# Nanobody changes against a Photinus pyralis DUF4806 domain-containing protein

Target, possibly a single domain of the protein: MERQLTENPDLKKFMVSYCSSFGGHKVDEVTKIILKKLLSNKLAGNYSWLGAKKKMSFSGLQIAEVILSAVKRNKSLVGATEKDVIDSIKNWLRHAAARYSNQCKKNQNQEIQ

Starting nanobody, numbered sequentially like the target: QVQLVESGGGLVQAGGSLRLSCAASGRTYLASVRGWFRQAPGKEREIVGAINWYDGDTYYADSVRGRVTISRDYAQNTVYLQMNSLKPEDTAVYYCAATPGFNVDGFGDEDDVDYWGQGTQVTVSS

This is the structural model for those sequences.
Amino acid sequence: MERQLTENPDLKKFMVSYCSSFGGHKVDEVTKIILKKLLSNKLAGNYSWLGAKKKMSFSGLQIAEVILSAVKRNKSLVGATEKDVIDSIKNWLRHAAARYSNQCKKNQNQEIQ
Amino acid sequence: QVQLVESGGGLVQAGGSLRLSCAASGRTYLASVRGWFRQAPGKEREIVGAINWYDGDTYYADSVRGRVTISRDYAQNTVYLQMNSLKPEDTAVYYCAATPGFNVDGFGDEDDVDYWGQGTQVTVSS
């Protein structure tokens, strides 16, 4: 994923434009839609924004630049700030492990009758 | 724009095997997640499985887990669906599907699909 965005500038430009077209009424809502498109809950659990507590840093990734650029270009989100997007990313990453645990429990429960 | 063309459908006996192919053309770097949906008569279209074209990560629906394998051929820009131990309830039109992105788990709803193939019929006889 990071390698593909680094090595293919056309893909990166496309992903910014593509993600900028998602509908939504709030920065948090649109940011989460983009994040779900780009990362699984399992992978997201390995990151924090700055890499605290033995996690990898998200802020330096090409994905982070794609998200920030896409929300900035989204015409449905009047008054959105970079801080609003970063706060949404931080919150989404913080809860990724819990979302992954719930995902695993849901899959097990679907087999119970 | 991405075009997807399925092949390999047909009639097969229960317990048999079949391999479907999906060749991608056009701006195929946009088909970074590829997969298969199916629609049985009188039912809604459902996910069968998906693959991340770049890292090979896969997802399979519970209804087919252990019986199907999704693989890719970089040279032919093609993904395959290998289906084994086929049952009559596997009878459906199978659709190749693709979307930009990198998360195979987010490909579980037909509304998340950007590019569709035309479909290929698989019929499993008793």
């Amino acid at each position: 994923m990071e390698r593909q965005l680094t090595e293919n500038p056309d893909l990166k430009k496309f992903m910014v434009s593509y993600c900028s077209s998602f509908g939504g009424h709030k920065v948090d809502e649109v940011t989460k839609i983009i994040l779900k498109k780009l990362l699984s809950n399992k992978l997201a659990g390995n990151y924090s924004w700055l890499g605290a507590k033995k996690k990898m840093s998200f802020s330096g990734l090409q994905i982070a630049e794609v998200i920030l650029s896409a929300v900035k270009r989204n015409k449905s989100l009047v008054g959105a700030t970079e801080k609003d997007v970063i706060d949404s990313i931080k919150n989404w990453l913080r809860h990724a492990a819990a979302r992954y645990s719930n995902q695993c429990k849901k899959n097990q429960n679907q087999e119970i009758q | 724009q991405v075009q997807l063309v399925e092949s390999g459908g047909g009639l097969v006996q229960a317990g048999g095997s079949l391999r479907l192919s999906c060749a991608a053309s056009g701006r195929t770097y946009l088909a970074s997640v590829r997969g298969w949906f199916r629609q049985a008569p009188g039912k809604e279209r459902e996910i069968v499985g998906a693959i991340n074209w770049y890292d090979g990560d896969t997802y399979y629906a519970d209804s087919v887990r252990g019986r199907v394998t999704i693989s890719r051929d970089y040279a032919q820009n093609t993904v395959y669906l290998q289906m084994n131990s086929l049952k009559p309830e596997d009878t459906a039109v199978y659709y190749c599907a693709a979307t930009p992105g990198f998360n195979v788990d987010g490909f579980g709803d037909e509304d998340d699909v950007d590019y569709w193939g035309q479909g290929t019929q698989v019929t499993v006889s008793s």

All structures and binding outcomes here are computed predictions, not measurements.

## Y54P

In the presence of Y54P, predicted binding appears diminished relative to the parent, the best design so far. This CDR2 position rests against target Q4 with either side chain, so the cost may come from proline's smaller surface or constrained backbone. The starting design remains the parent.

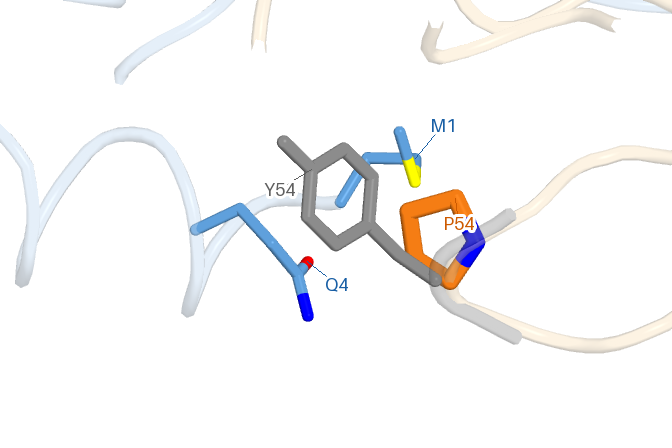
Y54P beside target M1 and Q4, with the old side chain gray, the new one orange and target residues blue. The close-ups each come from a single predicted structure, whose polar contacts are dashed; a bond that most other predictions lack is treated as absent in the text.

## F102P

F102P is evaluated for its effect on binding, and the prediction is strongly unfavorable. In CDR3, F102 lies against target M1, L5 and L38 and hydrogen-bonds to K37, backbone to backbone. Proline lacks both the aromatic ring and a backbone NH, and either could matter. The mutant cannot be placed reliably and is dropped.

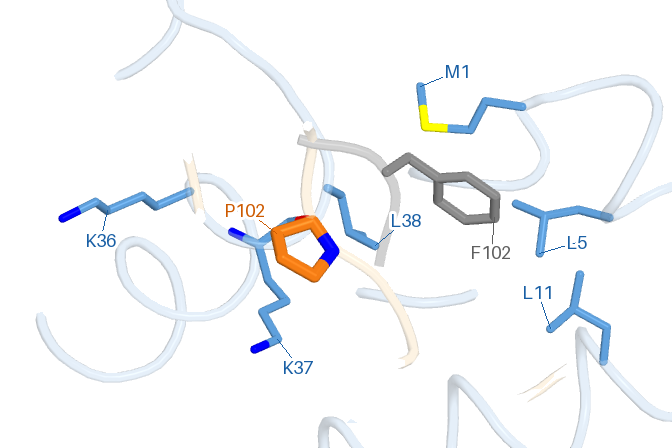
F102P laid onto the parent's pose, with target M1, L5, L11 and K36 to L38.

## D105I

D105I likely disfavors complex formation in the model. The parent's CDR3 aspartate hydrogen-bonds to target Q103, which isoleucine's side chain cannot do. That is a plausible cause, though the mutant's pose is uncertain. D105 stays.

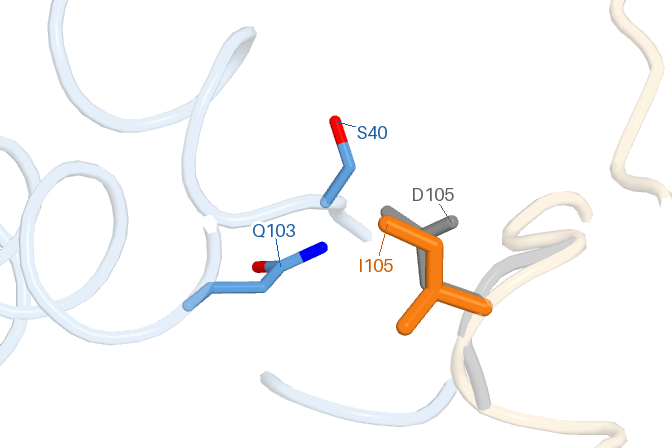
D105I laid onto the parent's pose, near target S40 and Q103.

## P100A

With P100A, the predicted association deteriorates sharply. The CDR3 proline sits against target F14 and Y18, whereas the alanine mutant has no dependable pose. Alanine offers these rings less surface and restrains the loop less, so both effects may contribute. The change is discarded.

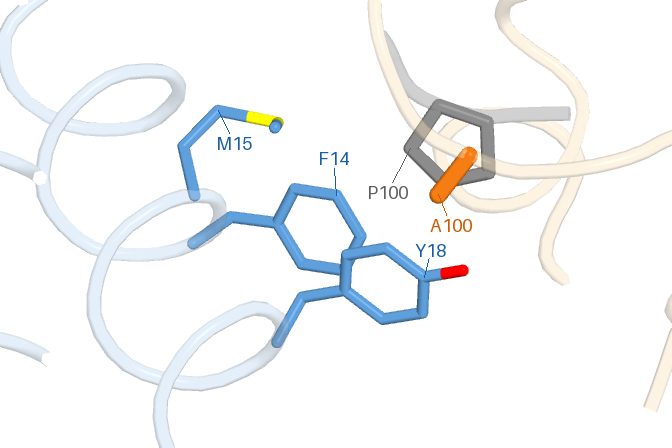
P100A near target F14, M15 and Y18.

## P100S

According to the predictions, P100S severely compromises binding. Serine puts a small polar group where proline meets target F14 and Y18, probably a poor match for their aromatic faces. No convincing pose emerges, and the parent stands.

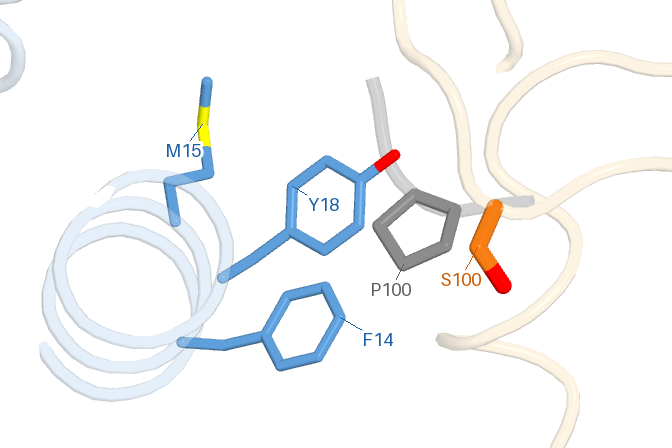
P100S with target F14, M15 and Y18.

## P100F

Predicted binding after P100F is far worse than the parent's. Phenylalanine could in principle stack with target F14 and Y18, yet the complex is unresolved. Hydrophobicity alone seems insufficient, which points to proline's compact shape or backbone restraint. P100 is retained.

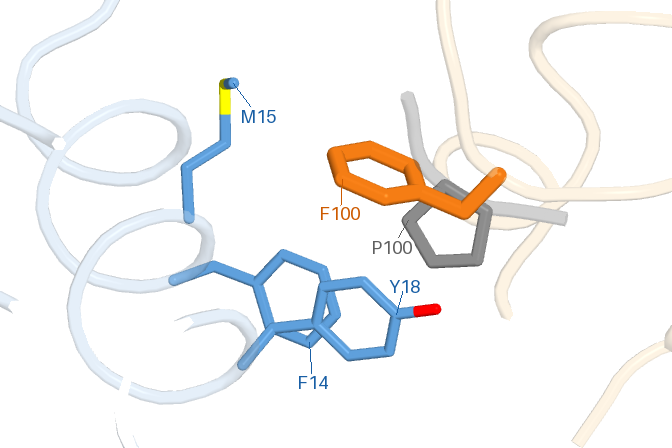
P100F alongside target F14, M15 and Y18.

## Y29F, D105Y and D114Y

In the presence of Y29F, D105Y and D114Y, predicted binding appears greatly diminished. Y29 in CDR1 contacts target L11, while in CDR3 D105 bonds to target Q103, and D114 bonds to target Y18 and forms a salt bridge with K37. The mutant removes a hydroxyl and both carboxylates, but without a reliable pose or separate tests, blame cannot be assigned. None is kept.

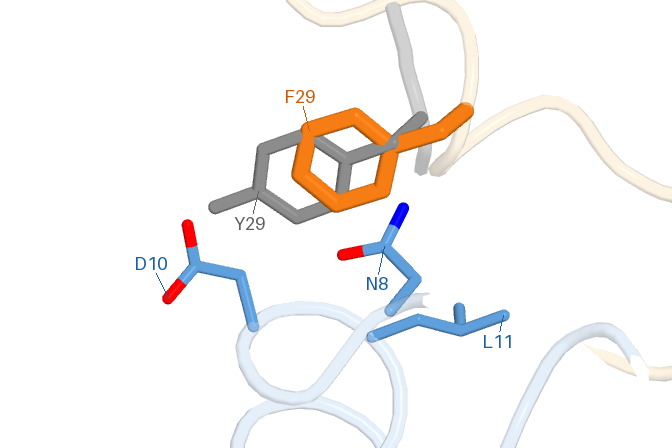
Y29F near target N8, D10 and L11.

## N103T, D105L and D112V

N103T, D105L and D112V are evaluated together, and the predicted effect is strongly unfavorable. In the parent's CDR3, N103 hydrogen-bonds to the backbone of target K36 and L39, D105 to target Q103, and the D112 backbone to target K37. Less polar side chains may disrupt this network, though the mutant's placement is too uncertain to show how. The set is dropped.

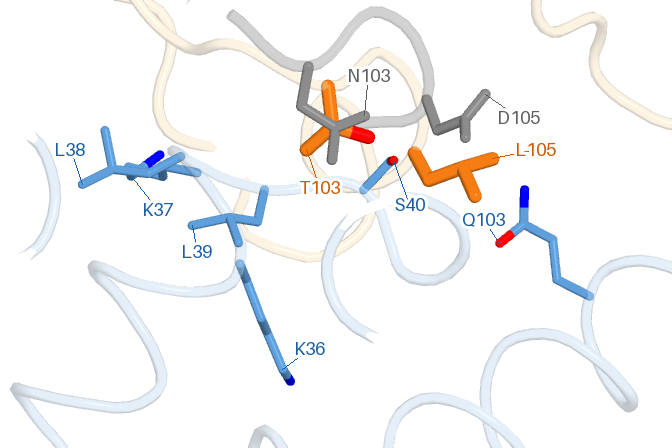
N103T and D105L with target K36 to S40 and Q103.

## Y54R, P100D and N103S

Y54R, P100D and N103S together likely disfavor complex formation heavily, with no trustworthy pose predicted. They alter the contacts with target Q4, with F14 and Y18, and with the K36 and L39 backbone, respectively. Earlier results make the lost proline a suspect, but it is not isolated here. The parent is unchanged.

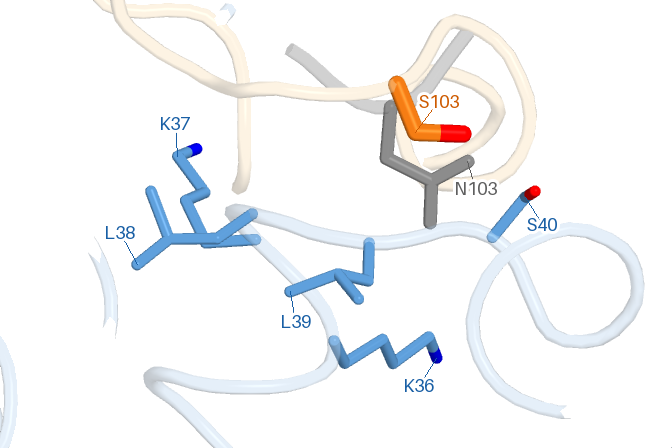
N103S laid onto the parent's pose, beside target K36 to S40.

## P100T

With P100T, the modelled association deteriorates markedly. Branched threonine yields no settled pose in place of proline's contact with target F14 and Y18. Small, polar and aromatic replacements all fare badly, suggesting that the proline ring itself matters. It stays.

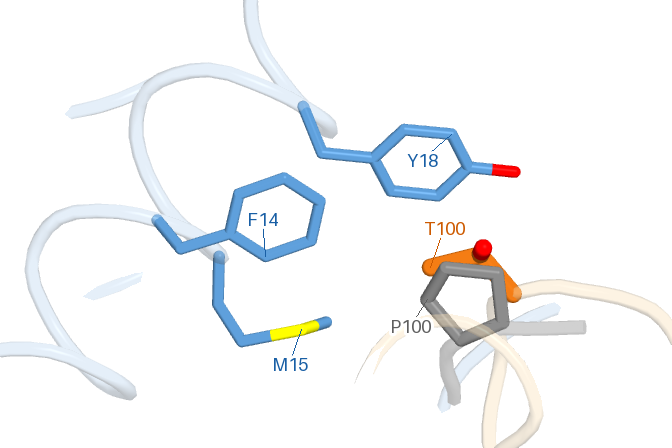
P100T near target F14, M15 and Y18.

## L30F

By prediction, L30F boosts binding. Both side chains at this CDR1 position contact target F14, but phenylalanine offers a broader, aromatic face that probably fits it better. The neighboring binder Y29 also gains a hydrogen bond to target N8. This mutant becomes the parent.

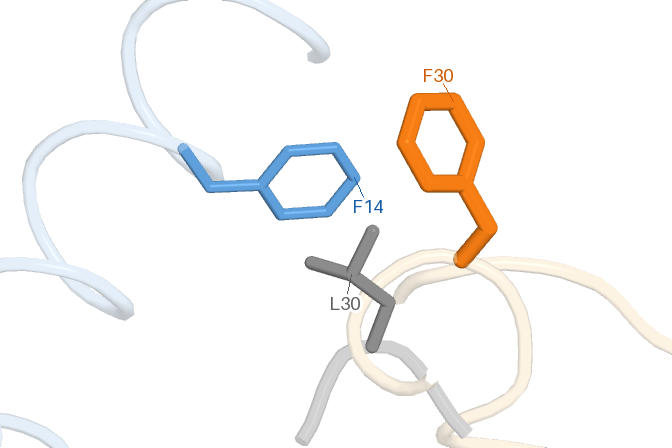
L30F against target F14.

## G108F

Predicted binding after G108F is worse than that of the L30F parent. Neither glycine nor phenylalanine at this CDR3 position makes sustained contact with the target, so contacts do not explain the decline. G108 remains in the parent.

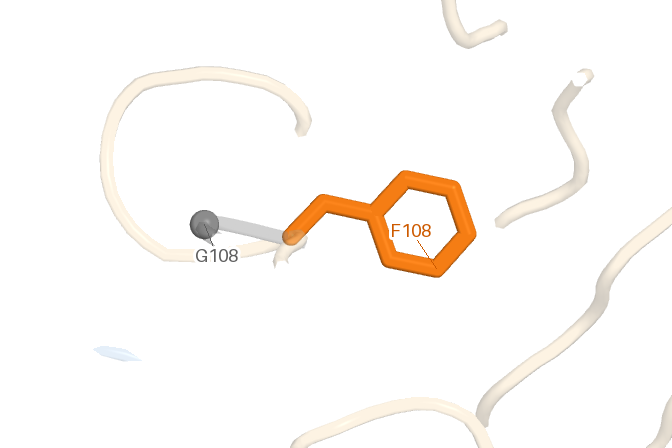
G108F with the old binder laid onto the new pose and no target residue close enough to draw.

## Y54P on the L30F parent

In the presence of Y54P, predicted binding again appears diminished. Tyrosine now reaches target L11 as well as Q4, while proline reaches only Q4, consistent with a need for the larger side chain. Binder framework residue D62 also comes against target E111, an unpromising pairing of like charges. Y54 stays.

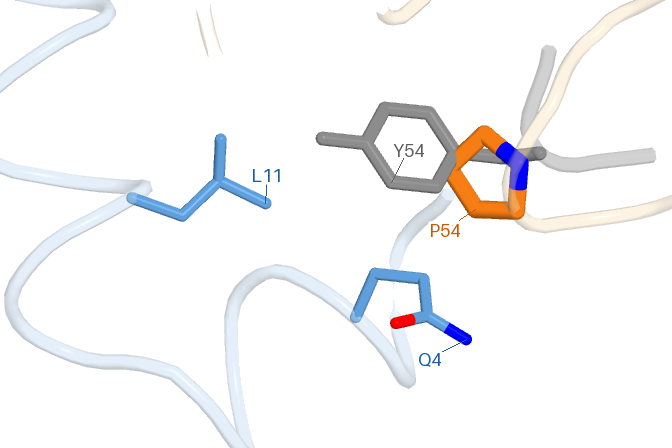
Y54P near target Q4 and L11.

## D105E

D105E is evaluated next, and its predicted effect on binding is favorable. In this parent, aspartate only grazes target S40 and Q103. Glutamate rests on S40 and hydrogen-bonds to Q103, so the same charge with longer reach seems to suit the site. Binder D114 regains its salt bridge with target K37, while binder F102 loses contact with target M15. D105E joins L30F in the parent.

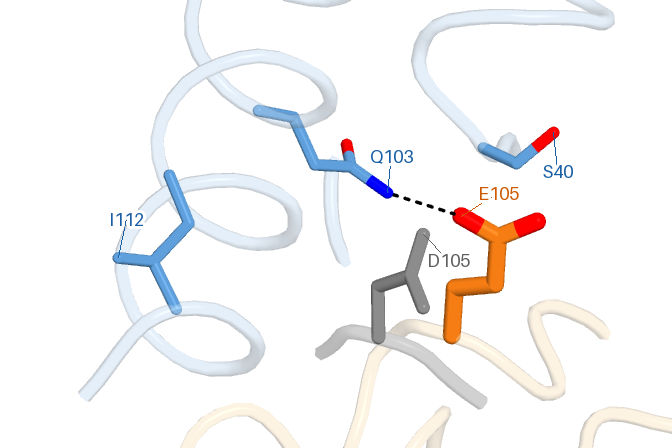
D105E with target S40, Q103 and I112.

## Y54H, F102Y and G106L

Y54H, F102Y and G106L likely disfavor complex formation strongly, and the predicted pose is unreliable. In the parent, Y54 contacts target Q4 and L11, F102 nestles among target M1, L5, L11 and L38, and G106 in CDR3 brushes target K36. A hydroxyl in F102's nonpolar surroundings could be costly, but the changes are not separated. The set is discarded.

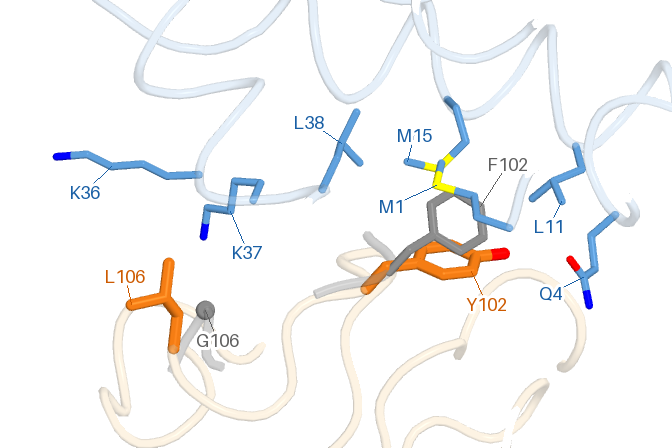
F102Y and G106L with target M1, Q4, L11, M15 and K36 to L38.

## D57E, G106L and G108F

With D57E, G106L and G108F, the predicted association improves greatly. E57 in CDR2 just reaches target S40, where aspartate had no lasting contact. L106 turns a glancing contact into packing against target K36 and K37, plausibly along their hydrocarbon stems, and F108 now meets target Q103.

Elsewhere, binder F30 gains target Y18, and binder Y54 and D55 gain target M1. Binder Y29 and T99 lose their hydrogen bonds to target N8 and K37, and binder P100 leaves target F14. No single change can take credit: G108F alone was unfavorable in an earlier parent, and G106L was part of an unfavorable set. All three are carried forward.

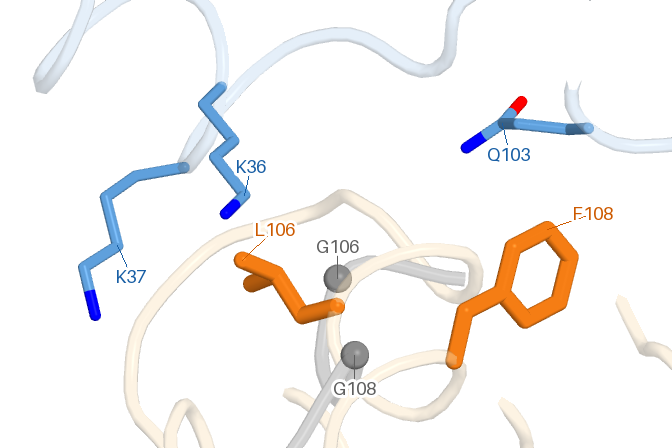
G106L and G108F beside target K36, K37 and Q103.

## N103S

The predictions indicate that N103S compromises binding. Serine preserves the main-chain bond to target K37 and the packing on L39 and S40, but loses asparagine's hydrogen bonds to the backbone of K36, L39 and S40. Its shorter side chain probably cannot span them, and a new bond from binder E105 to target N41 does not compensate. N103 stays.

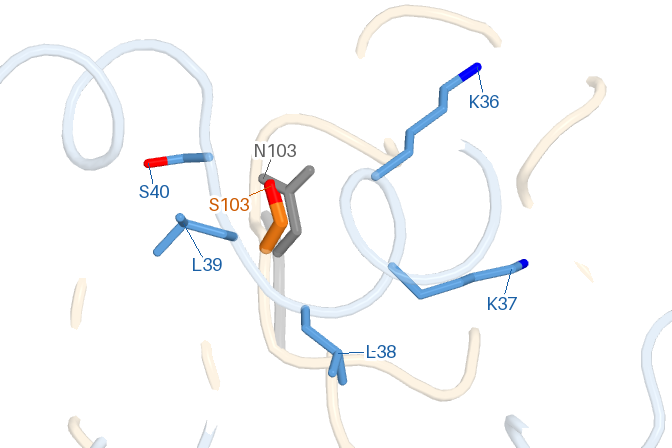
N103S along target K36 to S40.

## E105P, L106I and D112N

Predicted binding after E105P, L106I and D112N is far worse than the parent's. E105 now hydrogen-bonds to the backbone of target N41 and K42, L106 lies on target K36 and K37, and D112 forms a salt bridge with K36. The mutant removes both charges and reshapes the leucine. Any of these could matter, and no credible pose distinguishes them. The parent is retained.

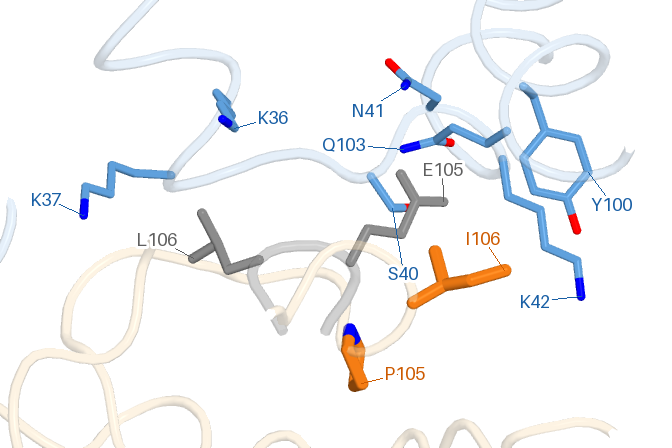
E105P and L106I laid onto the parent's pose, with target K36, K37, S40 to K42, Y100 and Q103.

## The final design and what the target favors

The best design carries L30F, D57E, D105E, G106L and G108F. It is predicted to bind far better than the starting nanobody, with a confidently modelled interface.

Final sequence: QVQLVESGGGLVQAGGSLRLSCAASGRTYFASVRGWFRQAPGKEREIVGAINWYDGETYYADSVRGRVTISRDYAQNTVYLQMNSLKPEDTAVYYCAATPGFNVELFFDEDDVDYWGQGTQVTVSS

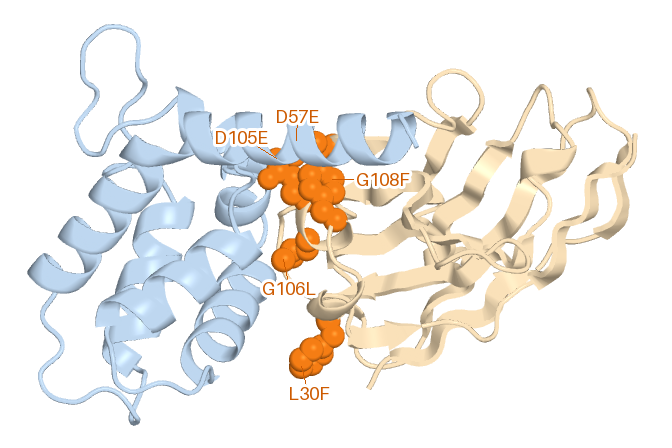
The final complex, with the target pale blue, the binder pale orange and side chains that differ from the start as orange spheres.

The predictions favor ring-shaped side chains against the target's largely hydrophobic N-terminal region. Binder F102 contacts target M1, L5, L11, M15, L38 and I63. Around it, binder Y29 covers target D10, L11 and F14, F30 covers F14 and Y18, P100 meets Y18, and Y54 covers M1, Q4 and L11.

Along target K36 to K42, they favor polar side chains long enough to reach the backbone, namely asparagine at binder 103 and glutamate at 105. Binder D112 supplies a countercharge to target K36. L106 and F108 add packing on target K36, K37 and Q103, but are supported only as a set with E57.

The predictions argue against replacing binder P100, putting proline at 54 or 102, shortening N103 to serine, or using isoleucine at 105. Added bulk appears useful where it reaches the target, as at position 30, while F108 on its own makes no lasting contact and is predicted to weaken binding.